Substitutions in a minibinder against bacterial thioredoxin

The binder covered a surface of thioredoxin made mostly of loops, around the Trp-Cys-Gly-Pro-Cys motif of its redox site. Structures and binding changes all came from a computational model, and none was measured in the lab.

Target sequence: MKKRIIILFLFFPFLFGCTSEQAEAKKNVVIELTDATFNQEVLNAEGLVVVDFWAEWCGPCRIIKPYMHELAQKYEGKVKVTSMNVDNYVQVARQFNIRTIPSVFFIKDGKVLQKVIGAQPKEEFEKLFTKYM

Starting binder, 87 residues: DYYYFPVRIRSRGRPERLYARTSADEFRRFLRRNRRRLLRRYPRRIRRDLEEFFEAFEEYGPNAAFRFDDDDLSLEDFFEDDDFFNQ

Folding the sequences together gives this model.
């Protein structure tokens, strides 16, 4: 009887603890940009910065958004992953002539190395992460 | 399978989502067949945006969405008058 009570208490804290850790492990490491922060976070940053230009109405943008979050977590400290809503922030979108979305830019030390337009498998983005990091 | 693809036109306070209920290949064929007719309906300024949209759809299909610069453009006018999308 005492052993069964101990198992129930251990099982209950384990479930809550596991849930909390999974929630924290999936924290958003993708930096959301504004027109005011773009130069500092992207153009003046050292190393590889990935910029995901998107909008709420863009279905294909929603397909790749979890890929950007997963890659941002996997390469944390090596690749800075950012996103920019082109409806909320129009100045940078005009500067980069963003017409077709999603548009994912690979920028290193302020220079555009590559642009990827449209939804792609996660593995195609990861190849470019490892290529340019 | 039927696809739709969202096209957002900046309209005054209302987001507009337009879609064609067709396959991506059927919609490509529709655009190729009707490109000239669709372009004639609009002033030269708007035709440039439409041509860019047609090319973006040809290249990316349902894997991308296109952003129009002209707030007065509504894609509903392209599809509401066409029997292809009302059948």
């Amino acid at each position: 009887m005492k052993k069964r009570i101990i198992i129930l208490f251990l099982f209950f804290p384990f479930l809550f603890g596991c849930t909390s850790e999974q929630a924290e492990a999936k924290k958003n490491v993708v930096i959301e940009l504004t027109d005011a922060t773009f130069n500092q976070e992207v153009l003046n940053a050292e190393g590889l910065v990935v910029v995901d230009f998107w909008a709420e109405w863009c279905g294909p943008c929603r397909i790749i958004k979890p890929y950007m979050h997963e890659l941002a977590q996997k390469y944390e400290g090596k690749v800075k992953v950012t996103s920019m809503n082109v409806d909320n922030y129009v100045q940078v979108a005009r500067q980069f002539n963003i017409r077709t979305i999603p548009s994912v830019f690979f920028i290193k030390d302020g220079k555009v190395l590559q642009k990827v337009i449209g939804a792609q498998p996660k593995e195609e983005f990861e190849k470019l992460f490892t290529k340019y990091m | 399978d039927y696809y739709y693809f969202p096209v957002r036109i900046r309209s005054r306070g209302r987001p507009e989502r337009l879609y064609a209920r067709t396959s991506a290949d059927e919609f490509r064929r529709f655009l190729r067949r009707n490109r000239r007719r669709l372009l004639r309906r609009y002033p030269r300024r708007i035709r440039r945006d439409l041509e860019e949209f047609f090319e973006a759809f040809e290249e990316y299909g349902p894997n991308a969405a296109f952003r129009f610069d002209d707030d007065d453009l509504s894609l509903e006018d392209f599809f509401e008058d066409d029997d292809f999308f009302n059948q």

At the start, a binder loop made backbone hydrogen bonds from Asn63, Ala65 and Arg67 to target Ala119, Ile101 and Arg99, respectively. Each round altered the best design so far, called the incumbent, and was compared with it. All substitutions were in the binder.

Round 1. R8Q with D49E was predicted to strengthen binding. In the first strand, Gln8 gave up the salt bridge from Arg8 to target Asp87, but still lay against target Trp57 and added a hydrogen bond to it. In the second helix, the longer Glu49 kept the salt bridge to target Arg99 and also packed against it. Either change may have helped, and both were kept.

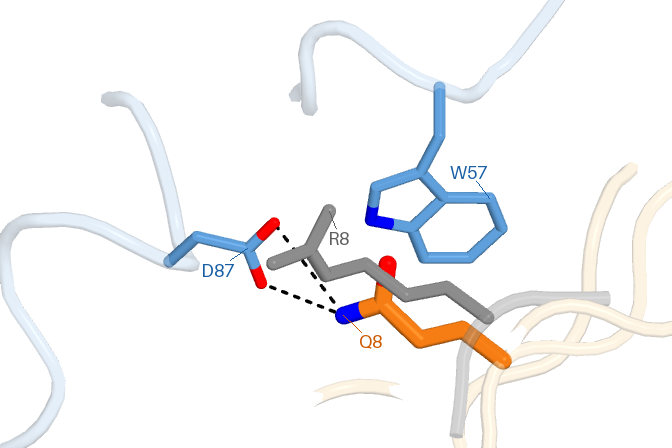
R8Q beside target Trp57 and Asp87, with the old side chain gray, the new one orange and target residues blue. Throughout, dashed lines are the polar contacts of just the one model drawn; the text counts only contacts that most of the models share.

Round 2. The variant carrying P62F and N63D was predicted to bind far more loosely than the incumbent, and the model could not place it reliably. Binder Pro62 had only grazed target Pro60, but may have shaped the loop for the neighbouring backbone bond to target Ala119. Phenylalanine would add bulk and remove the proline's constraint. Both substitutions were dropped.

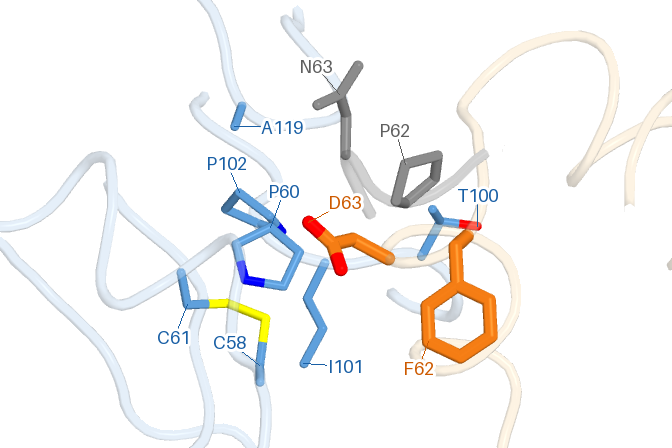
N63D and P62F overlaid on the earlier pose, near target Pro60, Ile101 and Ala119.

Round 3. R10K with L73I pushed predicted binding upward. Arg10, in the first strand, had made no lasting contact, whereas Lys10 packed against target Trp57 and Asp87 and formed a salt bridge with the latter. Binder Gln8 also gained a hydrogen bond to the backbone of target Gly59. Loop position 73 made no steady contact, so the lysine seemed the likelier contributor. Both were carried forward.

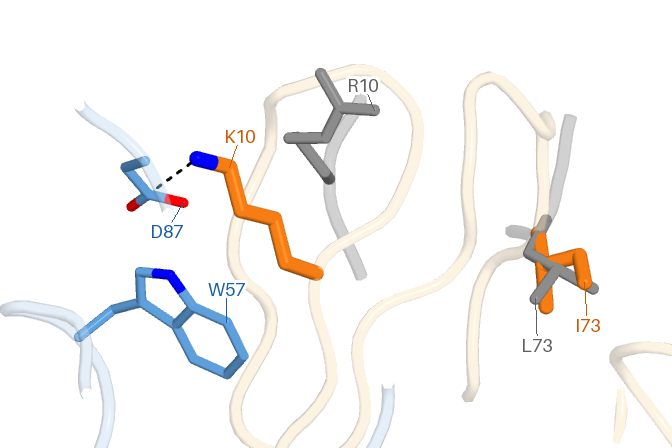
R10K and L73I, with the old binder overlaid on the new pose and target Trp57 and Asp87 drawn.

Round 4. R48M with R67N weakened binding in the model. Position 48, in the second helix, did not engage the target. Asn67 kept the backbone pairing with target Arg99, but lost the arginine's packing on target Val86 and its hydrogen bonds to the Val86 and Ile98 backbones. A short polar side chain probably covered this largely hydrophobic patch poorly. The incumbent stayed.

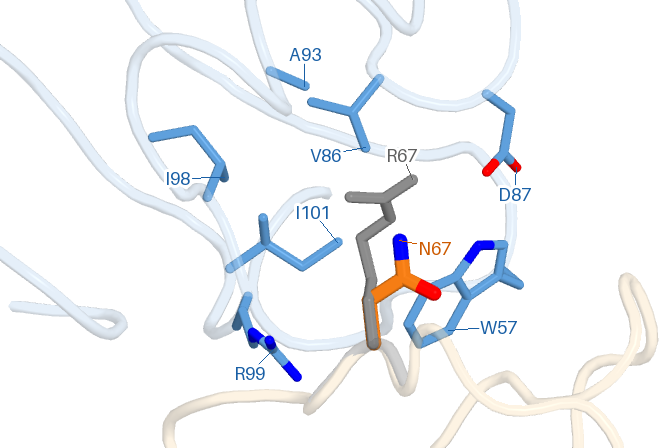
R67N among target Trp57, Val86, Ile98 and Arg99.

Round 5. With P15W, F66L and R67Y, the binder was expected to be far looser than the incumbent, and no dependable complex emerged. Pro15, in the second strand, had rested on target Trp57, Phe66 on target Arg99, and Arg67 on both. Large rigid rings may have crowded the tryptophan, but the three effects could not be separated. None was kept.

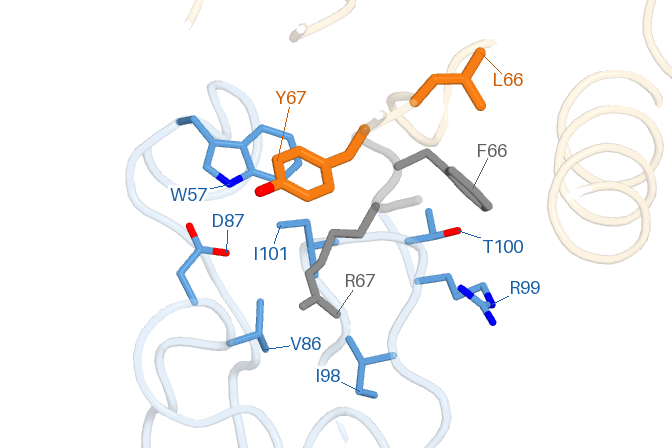
R67Y and F66L overlaid on the earlier pose, near target Trp57, Val86 and Arg99.

Round 6. S23T, I46V and F78L together raised predicted binding and were adopted. These positions, in a loop and the second and third helices, had no steady target contact before or after. Elsewhere, binder Asn63 gained packing on target Ala119, while binder Arg67 gained a backbone hydrogen bond to target Arg99 and lost its bond to target Val86. The contacts did not readily explain the improvement.

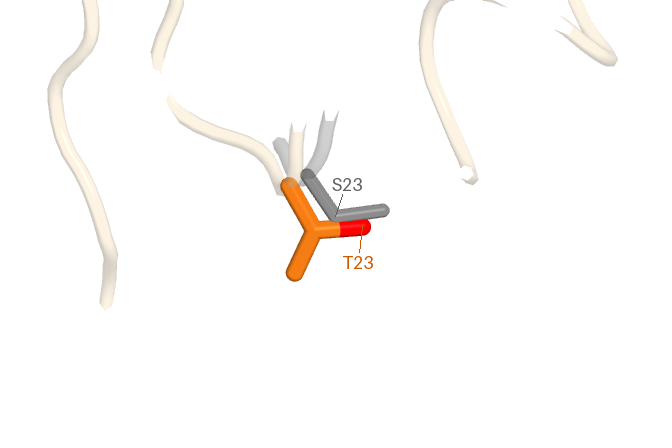
S23T, with no target residue close enough to be drawn.

Round 7. Y60F with A64Y was predicted to weaken binding greatly. At the end of the second helix, Phe60 kept the tyrosine's contact with target Ile117 but lost that with target Thr100. Loop residue Ala64 had sat lightly among target Pro60, Thr100, Ile101, Pro102 and Gly118, whereas Tyr64 packed only on Thr100. Binder Arg67 also lost a backbone hydrogen bond to target Arg99, suggesting that the added bulk displaced the loop. Neither was kept.

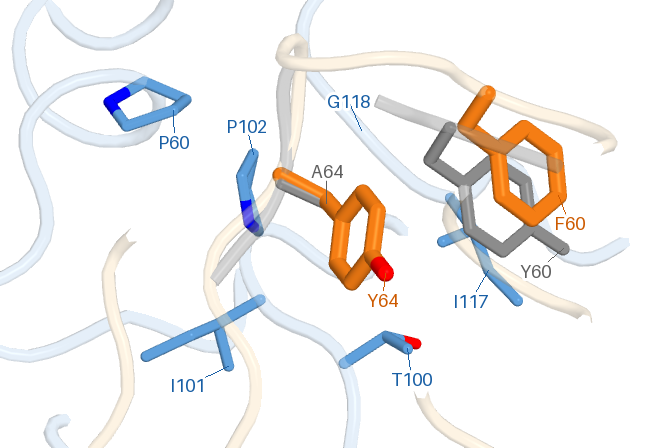
A64Y and Y60F near target Pro60, Thr100, Pro102 and Ile117.

Round 8. The E49M and A56F variant was modelled as much looser than the incumbent and was discarded. Met49 still lay against target Arg99 but could not form a salt bridge. Further along the helix, Phe56 pressed on target Thr100, which alanine had only brushed. The binder loop lost Asn63 packing on target Ala119 and an Arg67 backbone bond to Arg99. Lost charge, added bulk or both may have been responsible.

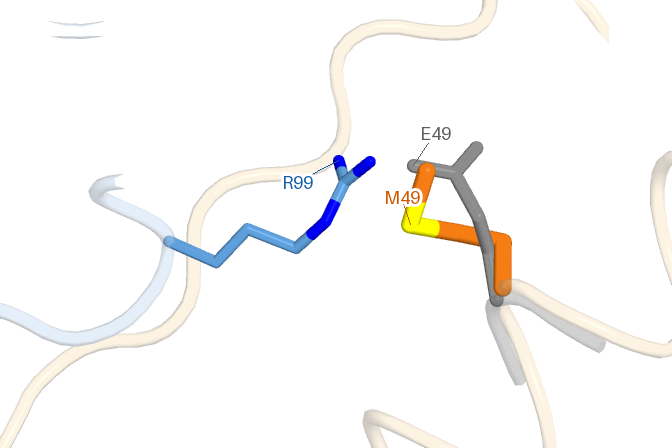
E49M beside target Arg99.

Round 9. I9L with A65Q drove predicted binding sharply downward. Leu9 lost the isoleucine's faint strand contact with target Trp57. Gln65 kept the backbone bond to target Ile101, traded packing on target Cys58 for Pro60, and hydrogen-bonded to the target Gly59 backbone. Binder Gln8 lost its own bond to Gly59, and binder Lys10 its packing on target Trp57 and Asp87. Although binder Arg67 gained polar contacts, the larger residue at 65 may have displaced the strand. The pair was dropped.

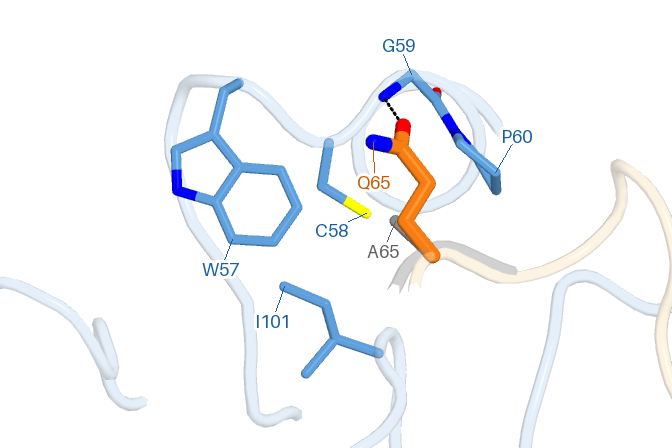
A65Q beside target Trp57, Cys58, Gly59, Pro60 and Ile101.

Round 10. A56Q with R67E greatly weakened predicted binding and left the binder's placement uncertain. Glutamate would put a negative charge against target Trp57 and Val86, and could not donate the arginine's hydrogen bond to the target Ile98 backbone. Gln56 also enlarged a small residue next to target Thr100. The incumbent was retained.

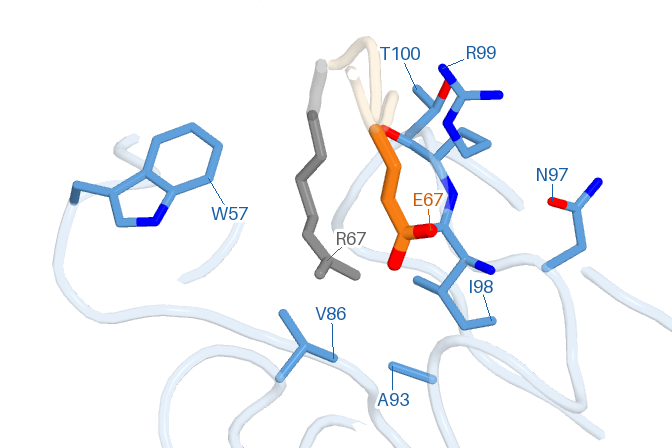
R67E overlaid on the earlier pose, near target Trp57, Val86, Ile98 and Arg99.

Round 11. With R17K and R67G, the binder was computed to be far looser than the incumbent, with no reliable binding arrangement. Lys17, in the second strand, preserved a positive charge that had lain near target Arg62. Glycine at 67 removed the side chain covering target Trp57 and Val86 and probably loosened the loop, making it the more plausible cause. Both were discarded.

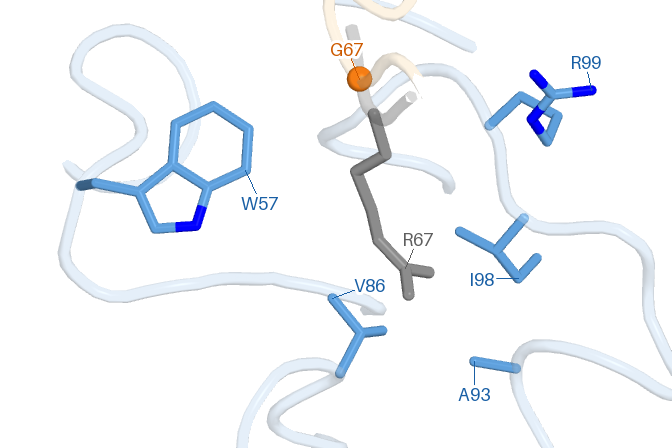
R67G overlaid on the earlier pose, near target Trp57, Val86 and Arg99.

Round 12. R17A with E55D moved predicted binding upward, and both were kept. Alanine made no steady contact, but removed the positive charge near target Arg62, which probably relieved repulsion. Position 55, in the second helix, remained out of contact. Binder Gln8 gained a hydrogen bond to the backbone of target Trp57.

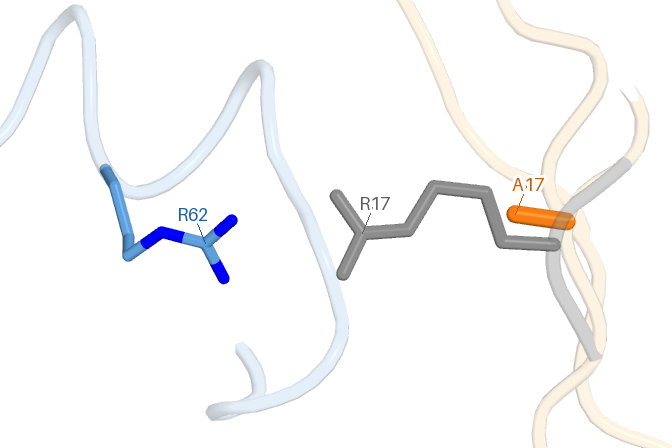
R17A near target Arg62.

Round 13. E52K, A64D and D69E were predicted to weaken binding severely, and the model settled on no trustworthy complex. Helix residue Glu52 and loop residue Asp69 had both formed salt bridges with target Arg99, which Lys52 would instead repel. Asp64 would place a charge in the close, mostly nonpolar space near target Pro60 and Ile101. Individual effects were unresolved, and none was kept.

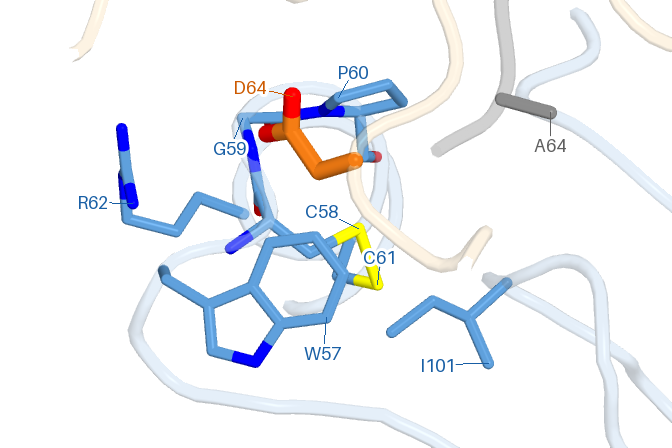
A64D overlaid on the earlier pose, near target Cys58, Pro60, Cys61 and Ile101.

Round 14. The variant with P6A, R44D and N63D was likely tighter than the incumbent in the model, and replaced it. Strand position 6 and helix position 44 had no steady contacts. Asp63 retained the backbone bond to target Ala119 and extended its packing to target Gly118. Binder Arg67 gained contact with target Ile101, while binder Tyr60 lost target Thr100. Aspartate was thus compatible with position 63, pointing to P62F as the likelier liability in round 2.

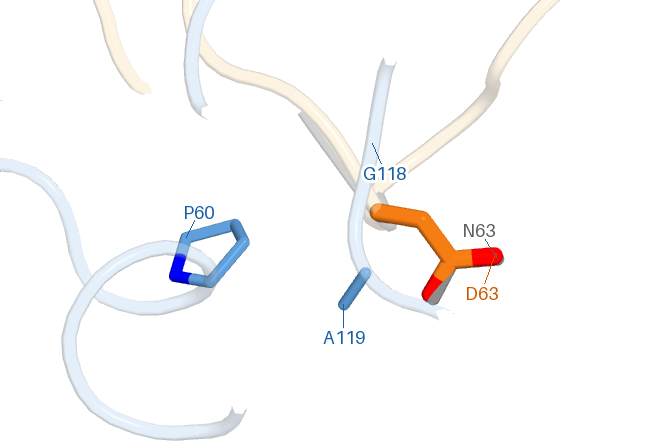
N63D beside target Pro60, Gly118 and Ala119.

Round 15. I9F, E49V and E52K sent predicted binding steeply downward, and the bound position could not be established. Both helix glutamates had formed salt bridges with target Arg99. Valine could not do so, and lysine brought a like charge, as in round 13. Phe9 also added bulk where isoleucine had just reached target Trp57. The incumbent stayed.

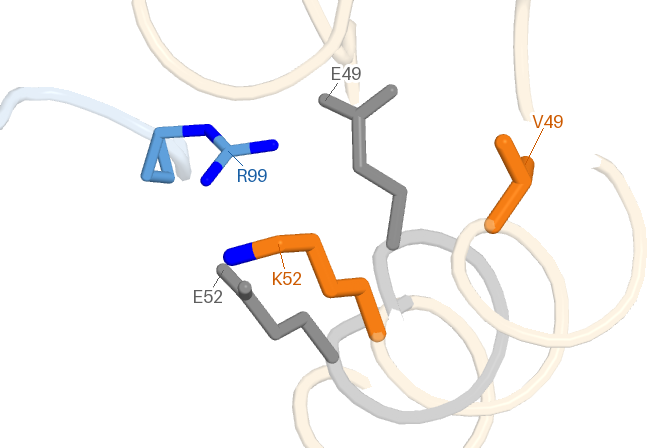
E52K and E49V overlaid on the earlier pose, beside target Arg99.

Round 16. E52M with R67L strengthened binding in the model, and both were adopted. Met52 exchanged a salt bridge with target Arg99 for packing against it, and binder Asp69 also lost its contacts there, leaving the Glu49 bridge. Leu67 gave up the arginine's contact with target Val86 and its hydrogen bond to target Ile98, but packed on Trp57, Ile98, Arg99 and Ile101 and kept the backbone bonds to Arg99. Binder Ala65 lost target Cys58. Better hydrophobic fit apparently outweighed these losses.

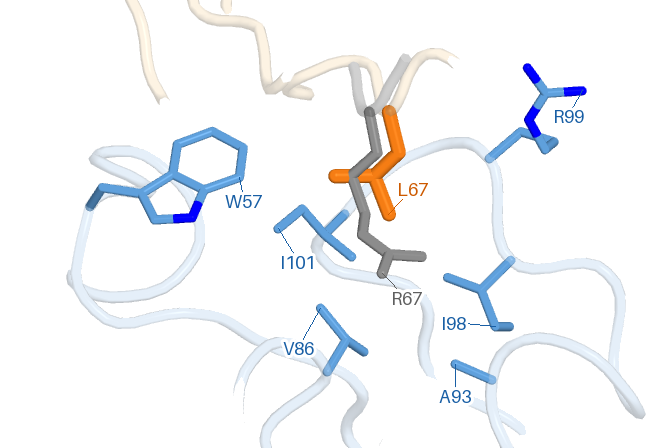
R67L among target Trp57, Val86, Ile98, Arg99 and Ile101.

Round 17. The Y60W and D63K variant was expected to bind far more loosely than the incumbent and could not be positioned with confidence. Binder Tyr60 had rested on target Ile117, and binder Asp63 on target Gly118 and Ala119. A larger ring or a long, oppositely charged side chain may have disturbed this edge of the interface. Neither was kept.

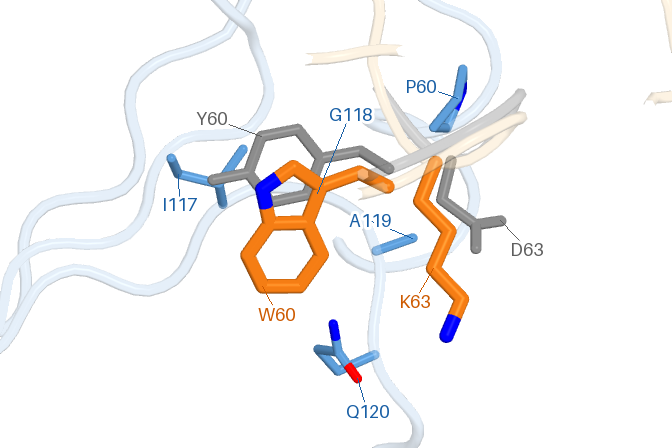
D63K and Y60W overlaid on the earlier pose, near target Ile117, Gly118 and Ala119.

Round 18. K10R, L67R and I73L, all returns to starting residues, pushed predicted binding downward. Arg10 made the same contacts as lysine, and position 73 still made no steady ones. Arg67 regained hydrogen bonds to the target Val86 and Ile98 backbones but lost leucine's packing on Ile98, while binder Ala65 recovered target Cys58. The result was consistent with a preference for leucine at 67, without isolating it. The incumbent was retained.

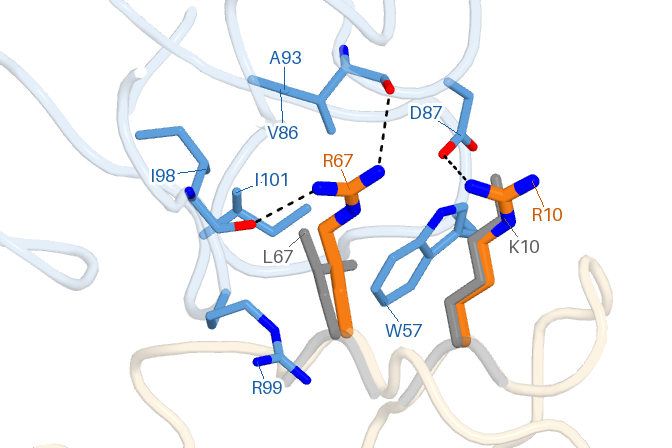
L67R and K10R near target Trp57, Val86, Asp87 and Ile98.

Round 19. L67H with F68Y was predicted to weaken binding greatly, and no convincing complex was obtained. Histidine put a polar ring where leucine had fitted among target Trp57, Ile98 and Ile101. Tyr68 added a hydroxyl to a loop residue that had hardly reached target Arg99. Either might have unsettled the loop, and both were dropped.

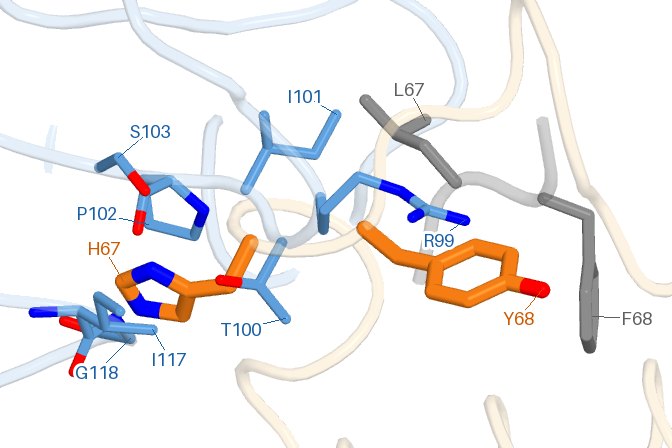
L67H and F68Y overlaid on the earlier pose, near target Arg99, Thr100 and Ile101.

The design from round 16 was the best overall. It was predicted to bind far better than the starting binder, with a confidently modelled interface.

Final binder: DYYYFAVQIKSRGRPEALYARTTADEFRRFLRRNRRRLLRRYPDRVRRELEMFFDAFEEYGPDAAFLFDDDDISLEDLFEDDDFFNQ

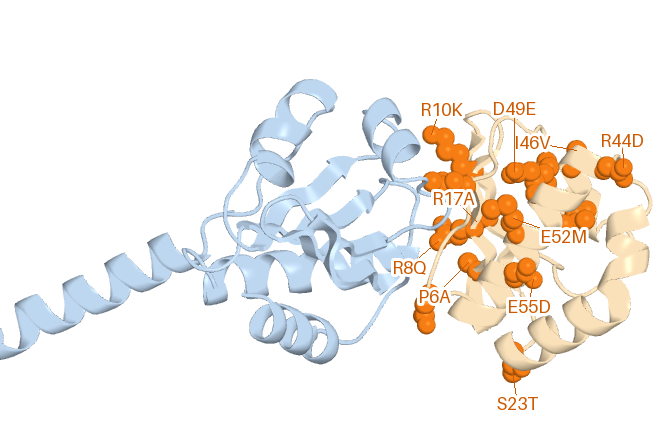
The final complex, with the target pale blue, the binder pale orange and side chains that differ from the start as orange spheres.

Because substitutions came in groups, the preferences at single positions remained inferences. The predictions favored a binder loop whose backbone bonded to target Ala119, Ile101 and Arg99 from positions 63, 65 and 67. They favored compact Asp63, small Ala64 and Ala65, and aliphatic Leu67 against target Trp57, Ile98 and Ile101. Arginine was workable at 67, whereas variants with Asn, Tyr, Glu, Gly or His there all fared worse.

Around that loop, the predictions favored acidic Glu49 with nonpolar Met52 and Phe66 against target Arg99, and aromatic Tyr60 on target Ile117. Target Trp57 was best served by Pro15 packing, a neutral hydrogen-bonding Gln8, and Lys10, which also paired with target Asp87. The changes to avoid, by the same predictions, were added bulk at binder positions 56, 62, 64 and 65, loss of the acid at 49, and positive charge at 52 or 17, facing target Arg99 and Arg62.